An arginine juts from a helix of the anti-sigma factor antagonist from Bacteroidales, placing a positive charge beside a patch of leucine, methionine and phenylalanine side chains. This surface is the target of a helical, 93-residue minibinder. Every structure and binding effect described here is computed rather than measured.

Target sequence: MTQIIKEGGKTIIKTGSRIDTMNANQFEQDIQPALKEGGVDLEMDCTELTYMASSGLRIIQKTMRIVTQLKGQFKITNVSPEIYKILAMTGFTKFMKVEQKKA

Starting binder: SAIERDFARLNRFFDRNPDRFSMFDQIEFLIDIKDLLERYGPRPGQSLSQAAFAAFAKALAEAGNDEPYRALVARVKALYRELAEAVEALEAQ

The predicted pose of the binder on its target:
Amino acid sequence: MTQIIKEGGKTIIKTGSRIDTMNANQFEQDIQPALKEGGVDLEMDCTELTYMASSGLRIIQKTMRIVTQLKGQFKITNVSPEIYKILAMTGFTKFMKVEQKKA
Amino acid sequence: SAIERDFARLNRFFDRNPDRFSMFDQIEFLIDIKDLLERYGPRPGQSLSQAAFAAFAKALAEAGNDEPYRALVARVKALYRELAEAVEALEAQ
Repeated sequence: MTQIIKEGGKTIIKTGSRIDTMNANQFEQDIQPALKEGGVDLEMDCTELTYMASSGLRIIQKTMRIVTQLKGQFKITNVSPEIYKILAMTGFTKFMKVEQKKA
Repeated sequence: SAIERDFARLNRFFDRNPDRFSMFDQIEFLIDIKDLLERYGPRPGQSLSQAAFAAFAKALAEAGNDEPYRALVARVKALYRELAEAVEALEAQ
């Protein structure tokens, strides 16, 4: 399940295994506290993430807009090759840092 | 039909952006395409859905390189027609 880890001015959102139509609203609600705090340095850790539907992409887009408005930083880490390909083709990699899992 | 409603939504996106897509507009459009493919595309194998998504992403990238906006809209509509035909063919199996 989604876990929020706060260390100083940095916040790490650890996803679960899936972000899909059934759980996207709960995931978005779970991350809201991280978006309301000042000094937004946000990381979405996708180590466990194996599937992300369009609803997950909409949440990332909304989060990117909020963090940009706050002049913060938002990166996505530990992304599988399949999810990286989707993020790259959608255009997120041109706007934010997306780091793949290390081999 | 649901497909026709989704095409109407995408047509309104193009109407709202008559001259050029911003990067956020491109992201929003491709998310909408993925949403359509998830609802109407083939589930097993998903190779057709990946190819359709890649074709839309390529068309948007080429439009940013000088292709007239009207030609882009026509190509996107053609890709939607291809998707609808492919879904019907798979459902007939």

At the start, binder helix 2 supplies most of the interface. Its Asp32 and Asp35 form salt bridges with that arginine, target Arg58, while its Met23, Phe24, Ile27, Leu30 and Ile31 cover the neighboring surface. Binder helix 3 rests against target Met89. All mutations are in the binder, and each variant is made from, and compared with, the best design so far.

Problem: What does p.Lys34Tyr, in helix 2, do to binding?

Solution: Predicted affinity rises sharply, and the mutation is carried forward. The lysine lies against target Ser54, Leu57 and Ile86; the tyrosine keeps these partners and also reaches Met89 and Thr90. A broad ring probably suits this largely nonpolar surface better than a flexible, charged chain.

Binder helix 1 joins in too: its Glu4 meets target Lys85, its Phe7 meets target Met89, and its Asn11 hydrogen-bonds to that methionine's backbone. Binder Arg9 no longer sits near the like charge of target Arg58, though some helix 2 contacts with target Lys94 and Phe95 are lost.

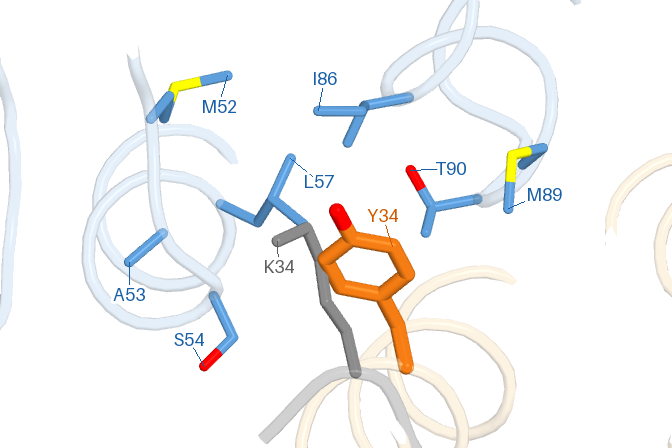
The p.Lys34Tyr mutation, with the old side chain gray, the new one orange, and target residues including Leu57, Ile86 and Met89 blue. Each close-up shows one of several predicted models, with close polar atoms joined by dashes; the description keeps to bonds found in a majority of the models.

Problem: How does p.Ile31Met, one turn away, fare?

Solution: It is expected to hurt, so Ile31 stays. Both side chains contact target Leu57, Arg58, Gln61 and Phe92, but methionine loses Thr90. The branched, less flexible isoleucine may fill this space better, even though both are hydrophobic.

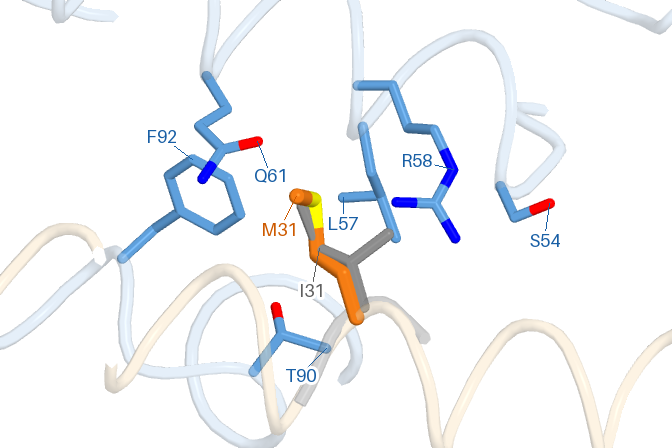
The p.Ile31Met mutation among target Leu57, Arg58, Gln61, Thr90 and Phe92.

Problem: What follows from combining p.Asn11Asp and p.Tyr34Leu?

Solution: Predicted binding is greatly reduced, and neither is kept. Binder Asn11 hydrogen-bonds to target Lys94 and the Met89 backbone, whereas aspartate, which cannot donate to a backbone carbonyl, holds neither. Of the tyrosine's target partners, leucine retains only Ser54. Other helix 1 contacts vanish, including the salt bridge from binder Asp15 to target Lys94. Either mutation could account for much of the loss.

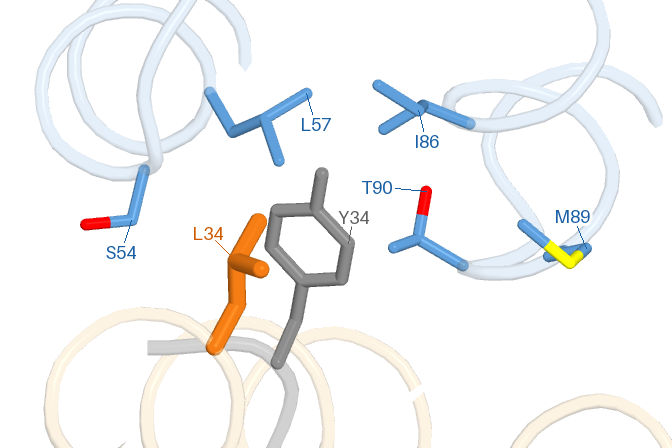
The p.Tyr34Leu mutation beside target Ser54, Leu57, Ile86, Met89 and Thr90.

Problem: What about p.Gln26Ile together with p.Glu38Gln?

Solution: The pair is computed to be unfavorable and is dropped. Isoleucine preserves the glutamine's contact with target Phe95 but cannot hydrogen-bond to target Lys94. Binder Glu38 touches target Ala53 and hydrogen-bonds to the backbone and side chain of target Ser54, while Gln38 finds no lasting partner. Polar anchors thus disappear toward both ends of helix 2, and their effects cannot be separated here.

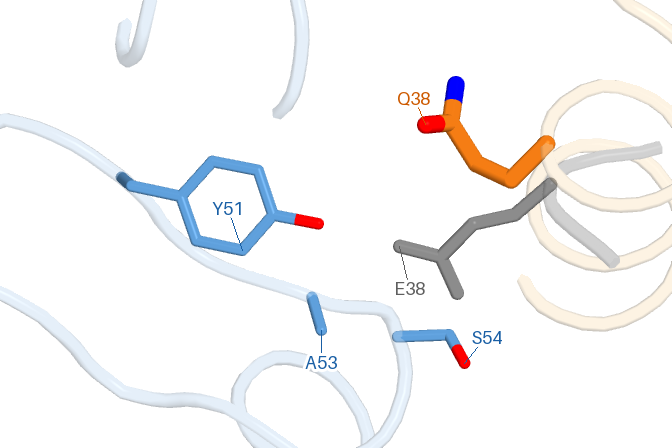
The p.Glu38Gln mutation near target Tyr51, Ala53 and Ser54.

Problem: Does p.Arg70Lys, in helix 4, change anything?

Solution: Predicted binding is essentially unchanged, and Arg70 remains. The swap conserves a positive charge at a position where neither side chain steadily engages the target.

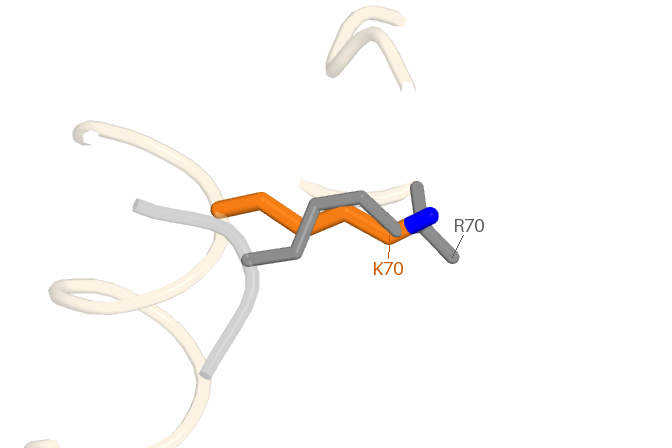
The p.Arg70Lys mutation, with no target residue close enough to draw.

Problem: What happens when p.Ala57Asp adds a charge to helix 3?

Solution: This is predicted to be neutral and is not retained. Binder Ala57 touches target Met89 in the starting design, but has no steady target contact in the best design so far, and neither does aspartate. Several helix 1 contacts drop out while binder Leu48 meets target Met89, possibly in compensation.

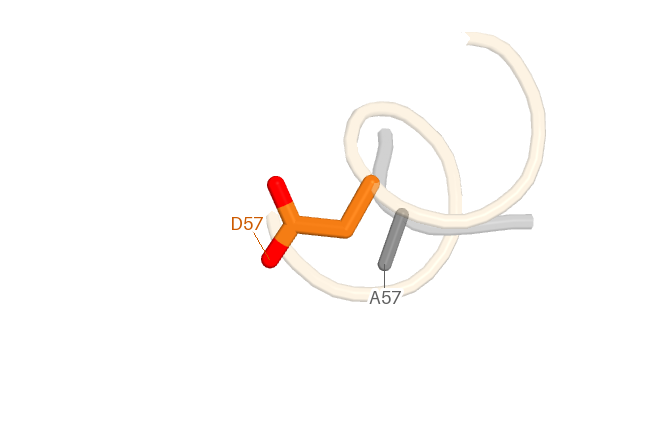
The p.Ala57Asp mutation, with the old binder laid onto the new pose and no target residue within drawing range.

Problem: How does p.Glu28Thr affect the interface?

Solution: Predicted affinity holds level, so Glu28 stays. The glutamate only grazes target Gln61, whereas threonine hydrogen-bonds to it. Such a bond may gain little because both partners must give up bonds to water.

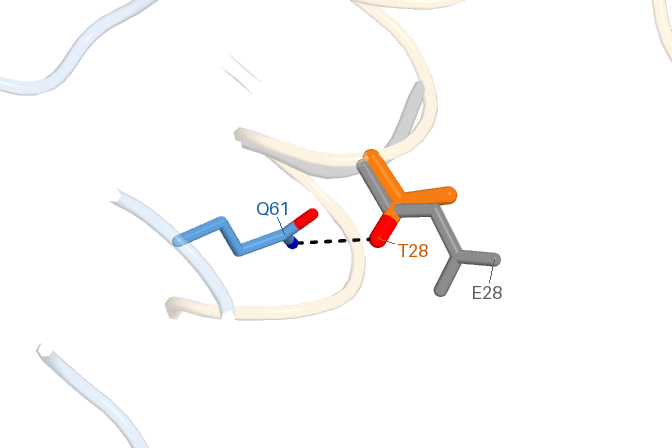
The p.Glu28Thr mutation next to target Gln61.

Problem: What comes of pairing p.Ile31Val with p.Tyr34Trp?

Solution: Together they are predicted to be neutral, and neither is adopted. The smaller valine keeps target Leu57, Arg58 and Phe92 but loses Gln61 and Thr90. Tryptophan reaches the same target residues as tyrosine. This suggests that another large aromatic can serve at binder position 34, although opposing effects could be cancelling.

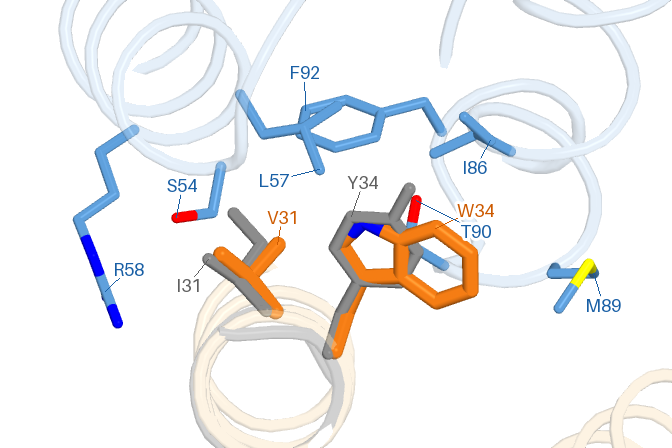
The p.Ile31Val and p.Tyr34Trp mutations with target residues including Leu57, Ile86, Met89 and Phe92.

Problem: What does shortening an acid through p.Glu28Asp do?

Solution: It leaves predicted binding about the same and is set aside. Aspartate brushes target Arg58 as well as Gln61, without forming a salt bridge. With glutamate, threonine and aspartate faring alike, binder position 28 appears peripheral.

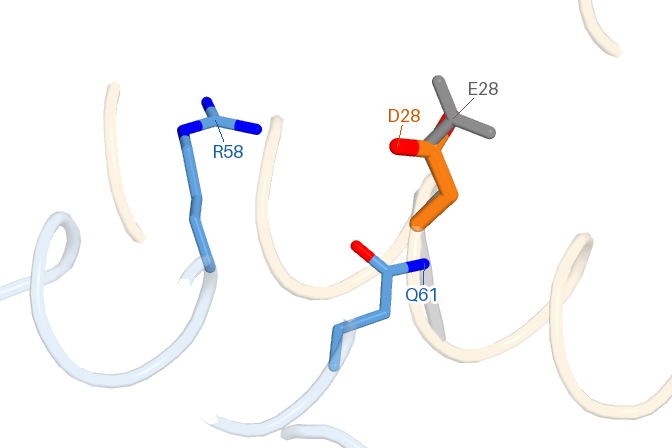
The p.Glu28Asp mutation near target Arg58 and Gln61.

Problem: How does the design respond to p.Gln26Leu?

Solution: Predicted affinity falls, and Gln26 is retained. Like isoleucine earlier, leucine touches target Phe95 but gives up the hydrogen bond to target Lys94. Both variants also lose helix 1 contacts with target Lys85 and Met89, so the glutamine's polar tip may help set the binder's position.

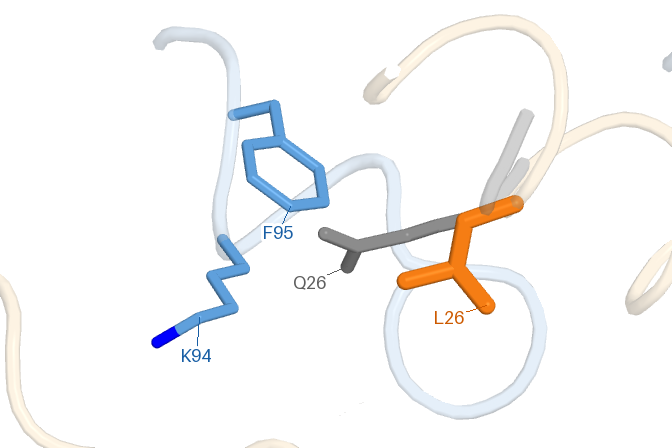
The p.Gln26Leu mutation beside target Lys94 and Phe95.

Problem: What is the effect of p.Phe14Asp, in helix 1?

Solution: The mutation is predicted to be deleterious and is discarded. Phenylalanine merely skims target Lys94, and aspartate makes no lasting contact, so little changes directly. However, binder Glu4, Phe7 and Asn11 lose their hold on target Lys85 and Met89. The ring may support the placement of helix 1 in a way that a small, charged residue cannot.

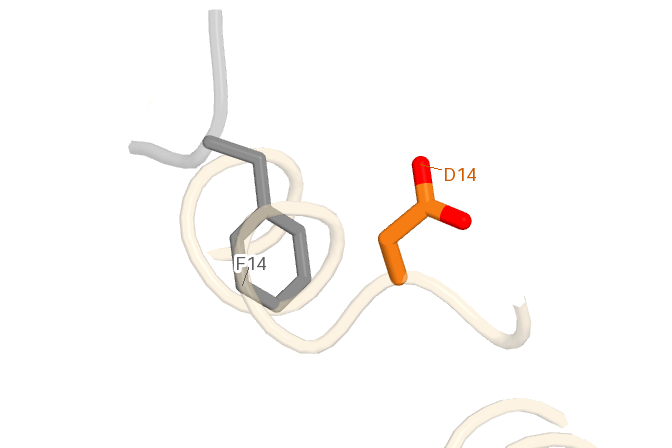
The p.Phe14Asp mutation, with the old binder overlaid on the new pose and no target residue near enough to show.

Problem: Does p.Glu4Ile shift the balance?

Solution: No clear change in affinity is predicted, and Glu4 stays. The glutamate rests against target Lys85, whereas isoleucine makes only glancing contact with target Met89. The lysine contact seems dispensable in this design.

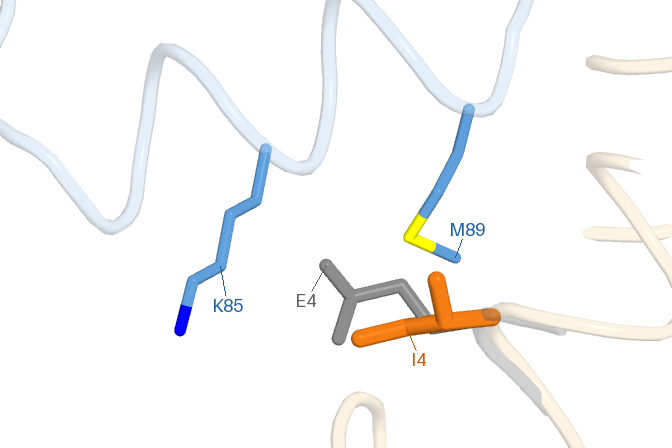
The p.Glu4Ile mutation with target Lys85 and Met89.

Problem: What does adding a hydroxyl through p.Phe7Tyr do?

Solution: Predicted binding is improved, making this the best design so far. Either ring lies against target Met89, a common pairing of aromatic and sulfur-containing side chains. Binder Asn11 now also nestles against target Lys94. The hydroxyl shows no hydrogen bond to the target, so a subtle repositioning of helix 1 is only a possible explanation.

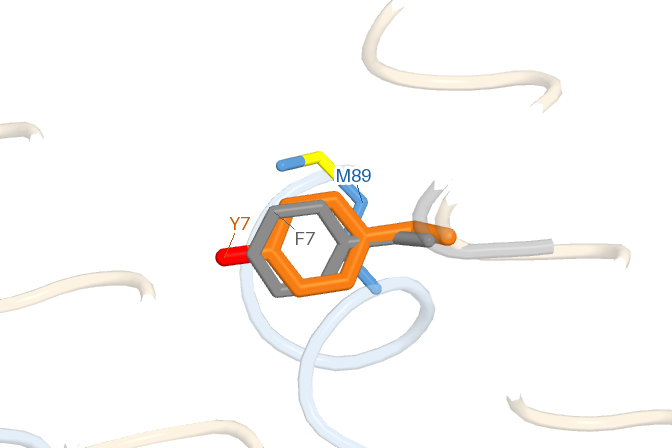
The p.Phe7Tyr mutation beside target Met89.

Problem: How do p.Tyr7Phe and p.Pro42Ala behave together?

Solution: They are computed to be strongly unfavorable, and the variant is dropped. Phenylalanine still meets target Met89, but binder Asn11 loses its snug fit against target Lys94. Binder position 42 lies in a loop, without steady target contact before or after. Removing proline can loosen a loop, yet the contacts do not explain so large a decline.

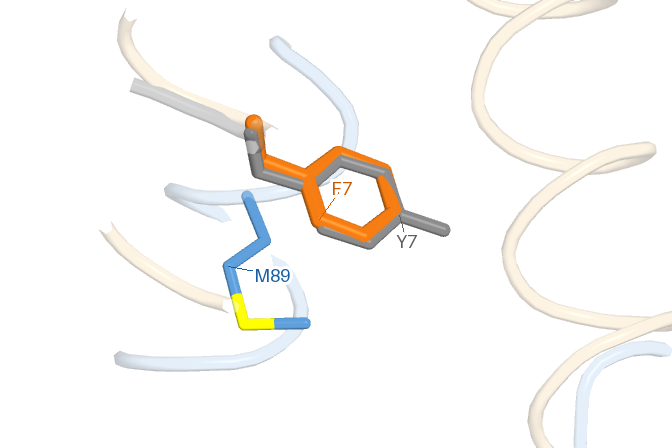
The p.Tyr7Phe mutation next to target Met89.

Problem: What if p.Pro42Ala comes with p.Leu72Lys, in helix 4?

Solution: This combination is expected to help, and both mutations are carried forward. Binder Ala42 still has no target partner. Lysine replaces a leucine that makes no steady target contact and brings a positive charge near target Arg58, which would ordinarily repel it. Meanwhile, binder Asp35 gains a hydrogen bond to target Ser54. That bond also appears in the preceding variant, so the cause remains unclear, and neither mutation earns the credit alone.

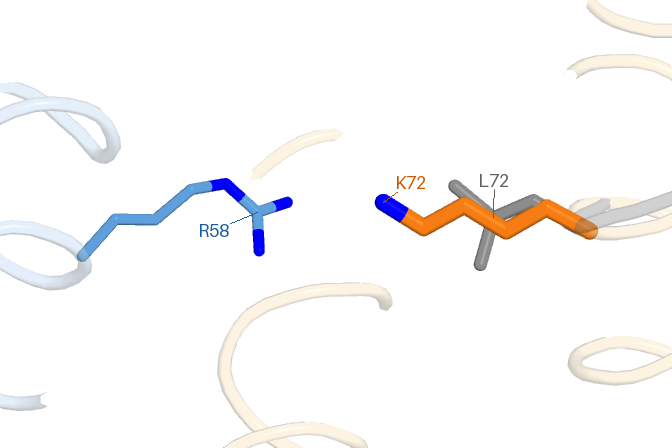
The p.Leu72Lys mutation near target Arg58.

Problem: What results from p.Tyr34Arg plus p.Lys72Asp?

Solution: Predicted affinity falls steeply, so both are rejected. Aspartate removes the like charge near target Arg58 but forms no salt bridge with it. Arginine at binder position 34 holds only target Ile86, abandoning Ser54, Leu57, Met89 and Thr90. Loss of the ring is the likelier cause, consistent with the lysine and leucine designs, though this pair does not isolate it.

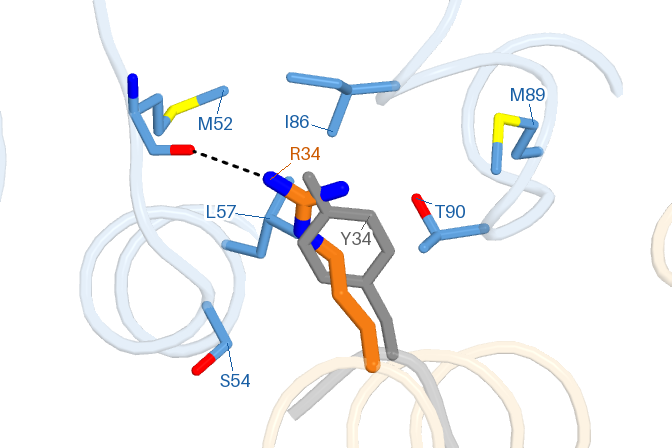
The p.Tyr34Arg mutation among target Ser54, Leu57, Ile86, Met89 and Thr90.

Problem: How does the charge reversal p.Glu4Lys turn out?

Solution: Predicted binding is reduced, and Glu4 is kept. In the best design so far, this glutamate forms a salt bridge with target Lys85, which the new lysine scarcely reaches. Since isoleucine is tolerated in an earlier design, the penalty may reflect charge repulsion as much as the missing bridge.

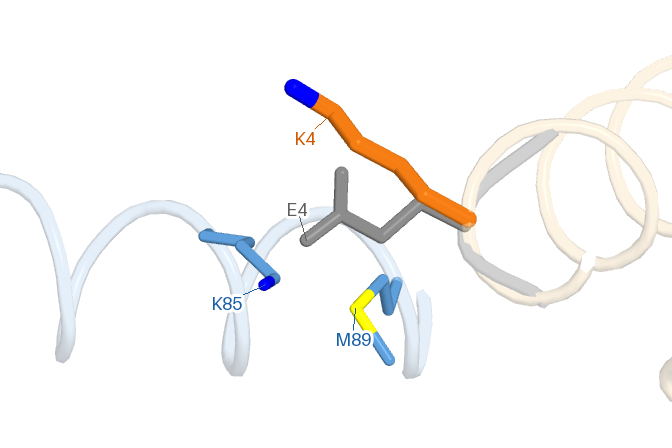
The p.Glu4Lys mutation with target Lys85 and Met89.

Problem: What do p.Tyr7Phe and p.Lys72Gln do in combination?

Solution: They are expected to hurt and are not adopted. Glutamine takes the positive charge away from target Arg58 and makes no steady contact, while phenylalanine stays against target Met89. Any relief from repulsion appears too small to offset the costs of the pair.

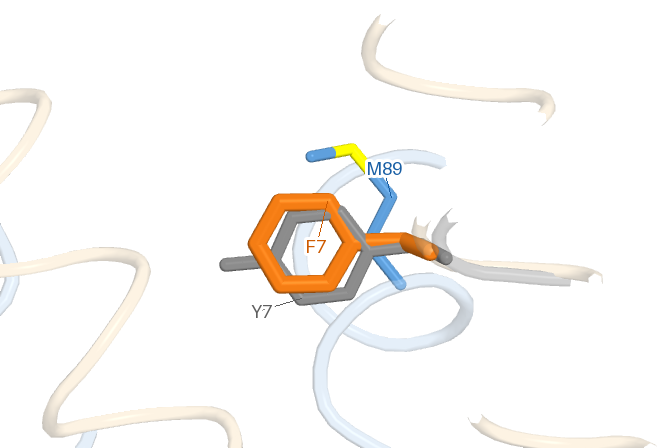
The p.Tyr7Phe mutation of this pair, shown with target Met89.

Problem: What does p.Tyr7Phe do by itself?

Solution: It is computed to be unfavorable, so Tyr7 stays. Contact with target Met89 persists, leaving the reason unresolved, but the predictions prefer tyrosine in both directions of the swap. Its loss plausibly contributes to the decline of both paired variants containing this mutation.

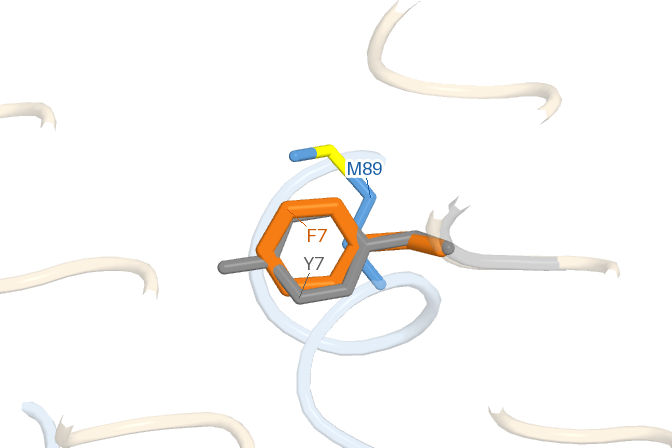
The single p.Tyr7Phe mutation beside target Met89.

The best design overall carries p.Phe7Tyr, p.Lys34Tyr, p.Pro42Ala and p.Leu72Lys. Its predicted binding is greatly improved over the start, and its interface is modelled with confidence.

Final binder: SAIERDYARLNRFFDRNPDRFSMFDQIEFLIDIYDLLERYGARPGQSLSQAAFAAFAKALAEAGNDEPYRAKVARVKALYRELAEAVEALEAQ

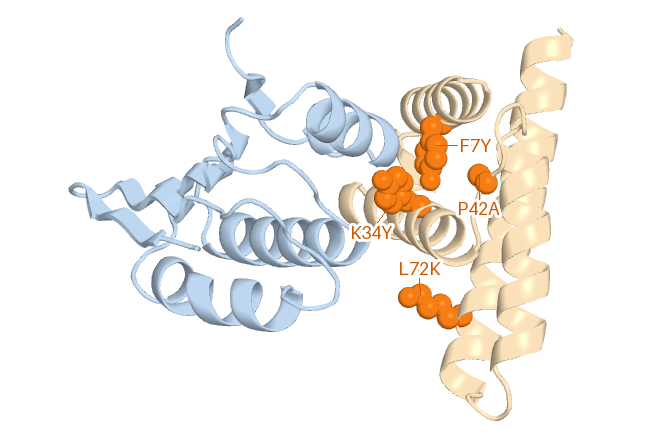
The whole final complex, with the target pale blue, the binder pale orange and side chains that differ from the start as orange spheres.

Against this target, the predictions most clearly favor a large aromatic at binder position 34, spanning target Ser54, Leu57, Ile86, Met89 and Thr90. Tyrosine has the best support, and tryptophan may also serve. They prefer branched isoleucine to methionine at binder position 31, within a hydrophobic stripe that includes Met23, Phe24, Ile27 and Leu30, and tyrosine to phenylalanine at binder position 7, against target Met89.

Around this core, the favored design keeps polar partners: binder Asp32 and Asp35 for target Arg58, binder Asp35 and Glu38 for target Ser54, and binder Asn11, Asp15 and Gln26 for target Lys94. Binder Ala42 and Lys72 are supported only as a pair, while positions 28, 57 and 70 tolerate the substitutions tried. The predictions argue against nonaromatic residues at binder position 34, an aliphatic replacement for Gln26, an acid in place of Phe14, and a positive charge at position 4 facing target Lys85.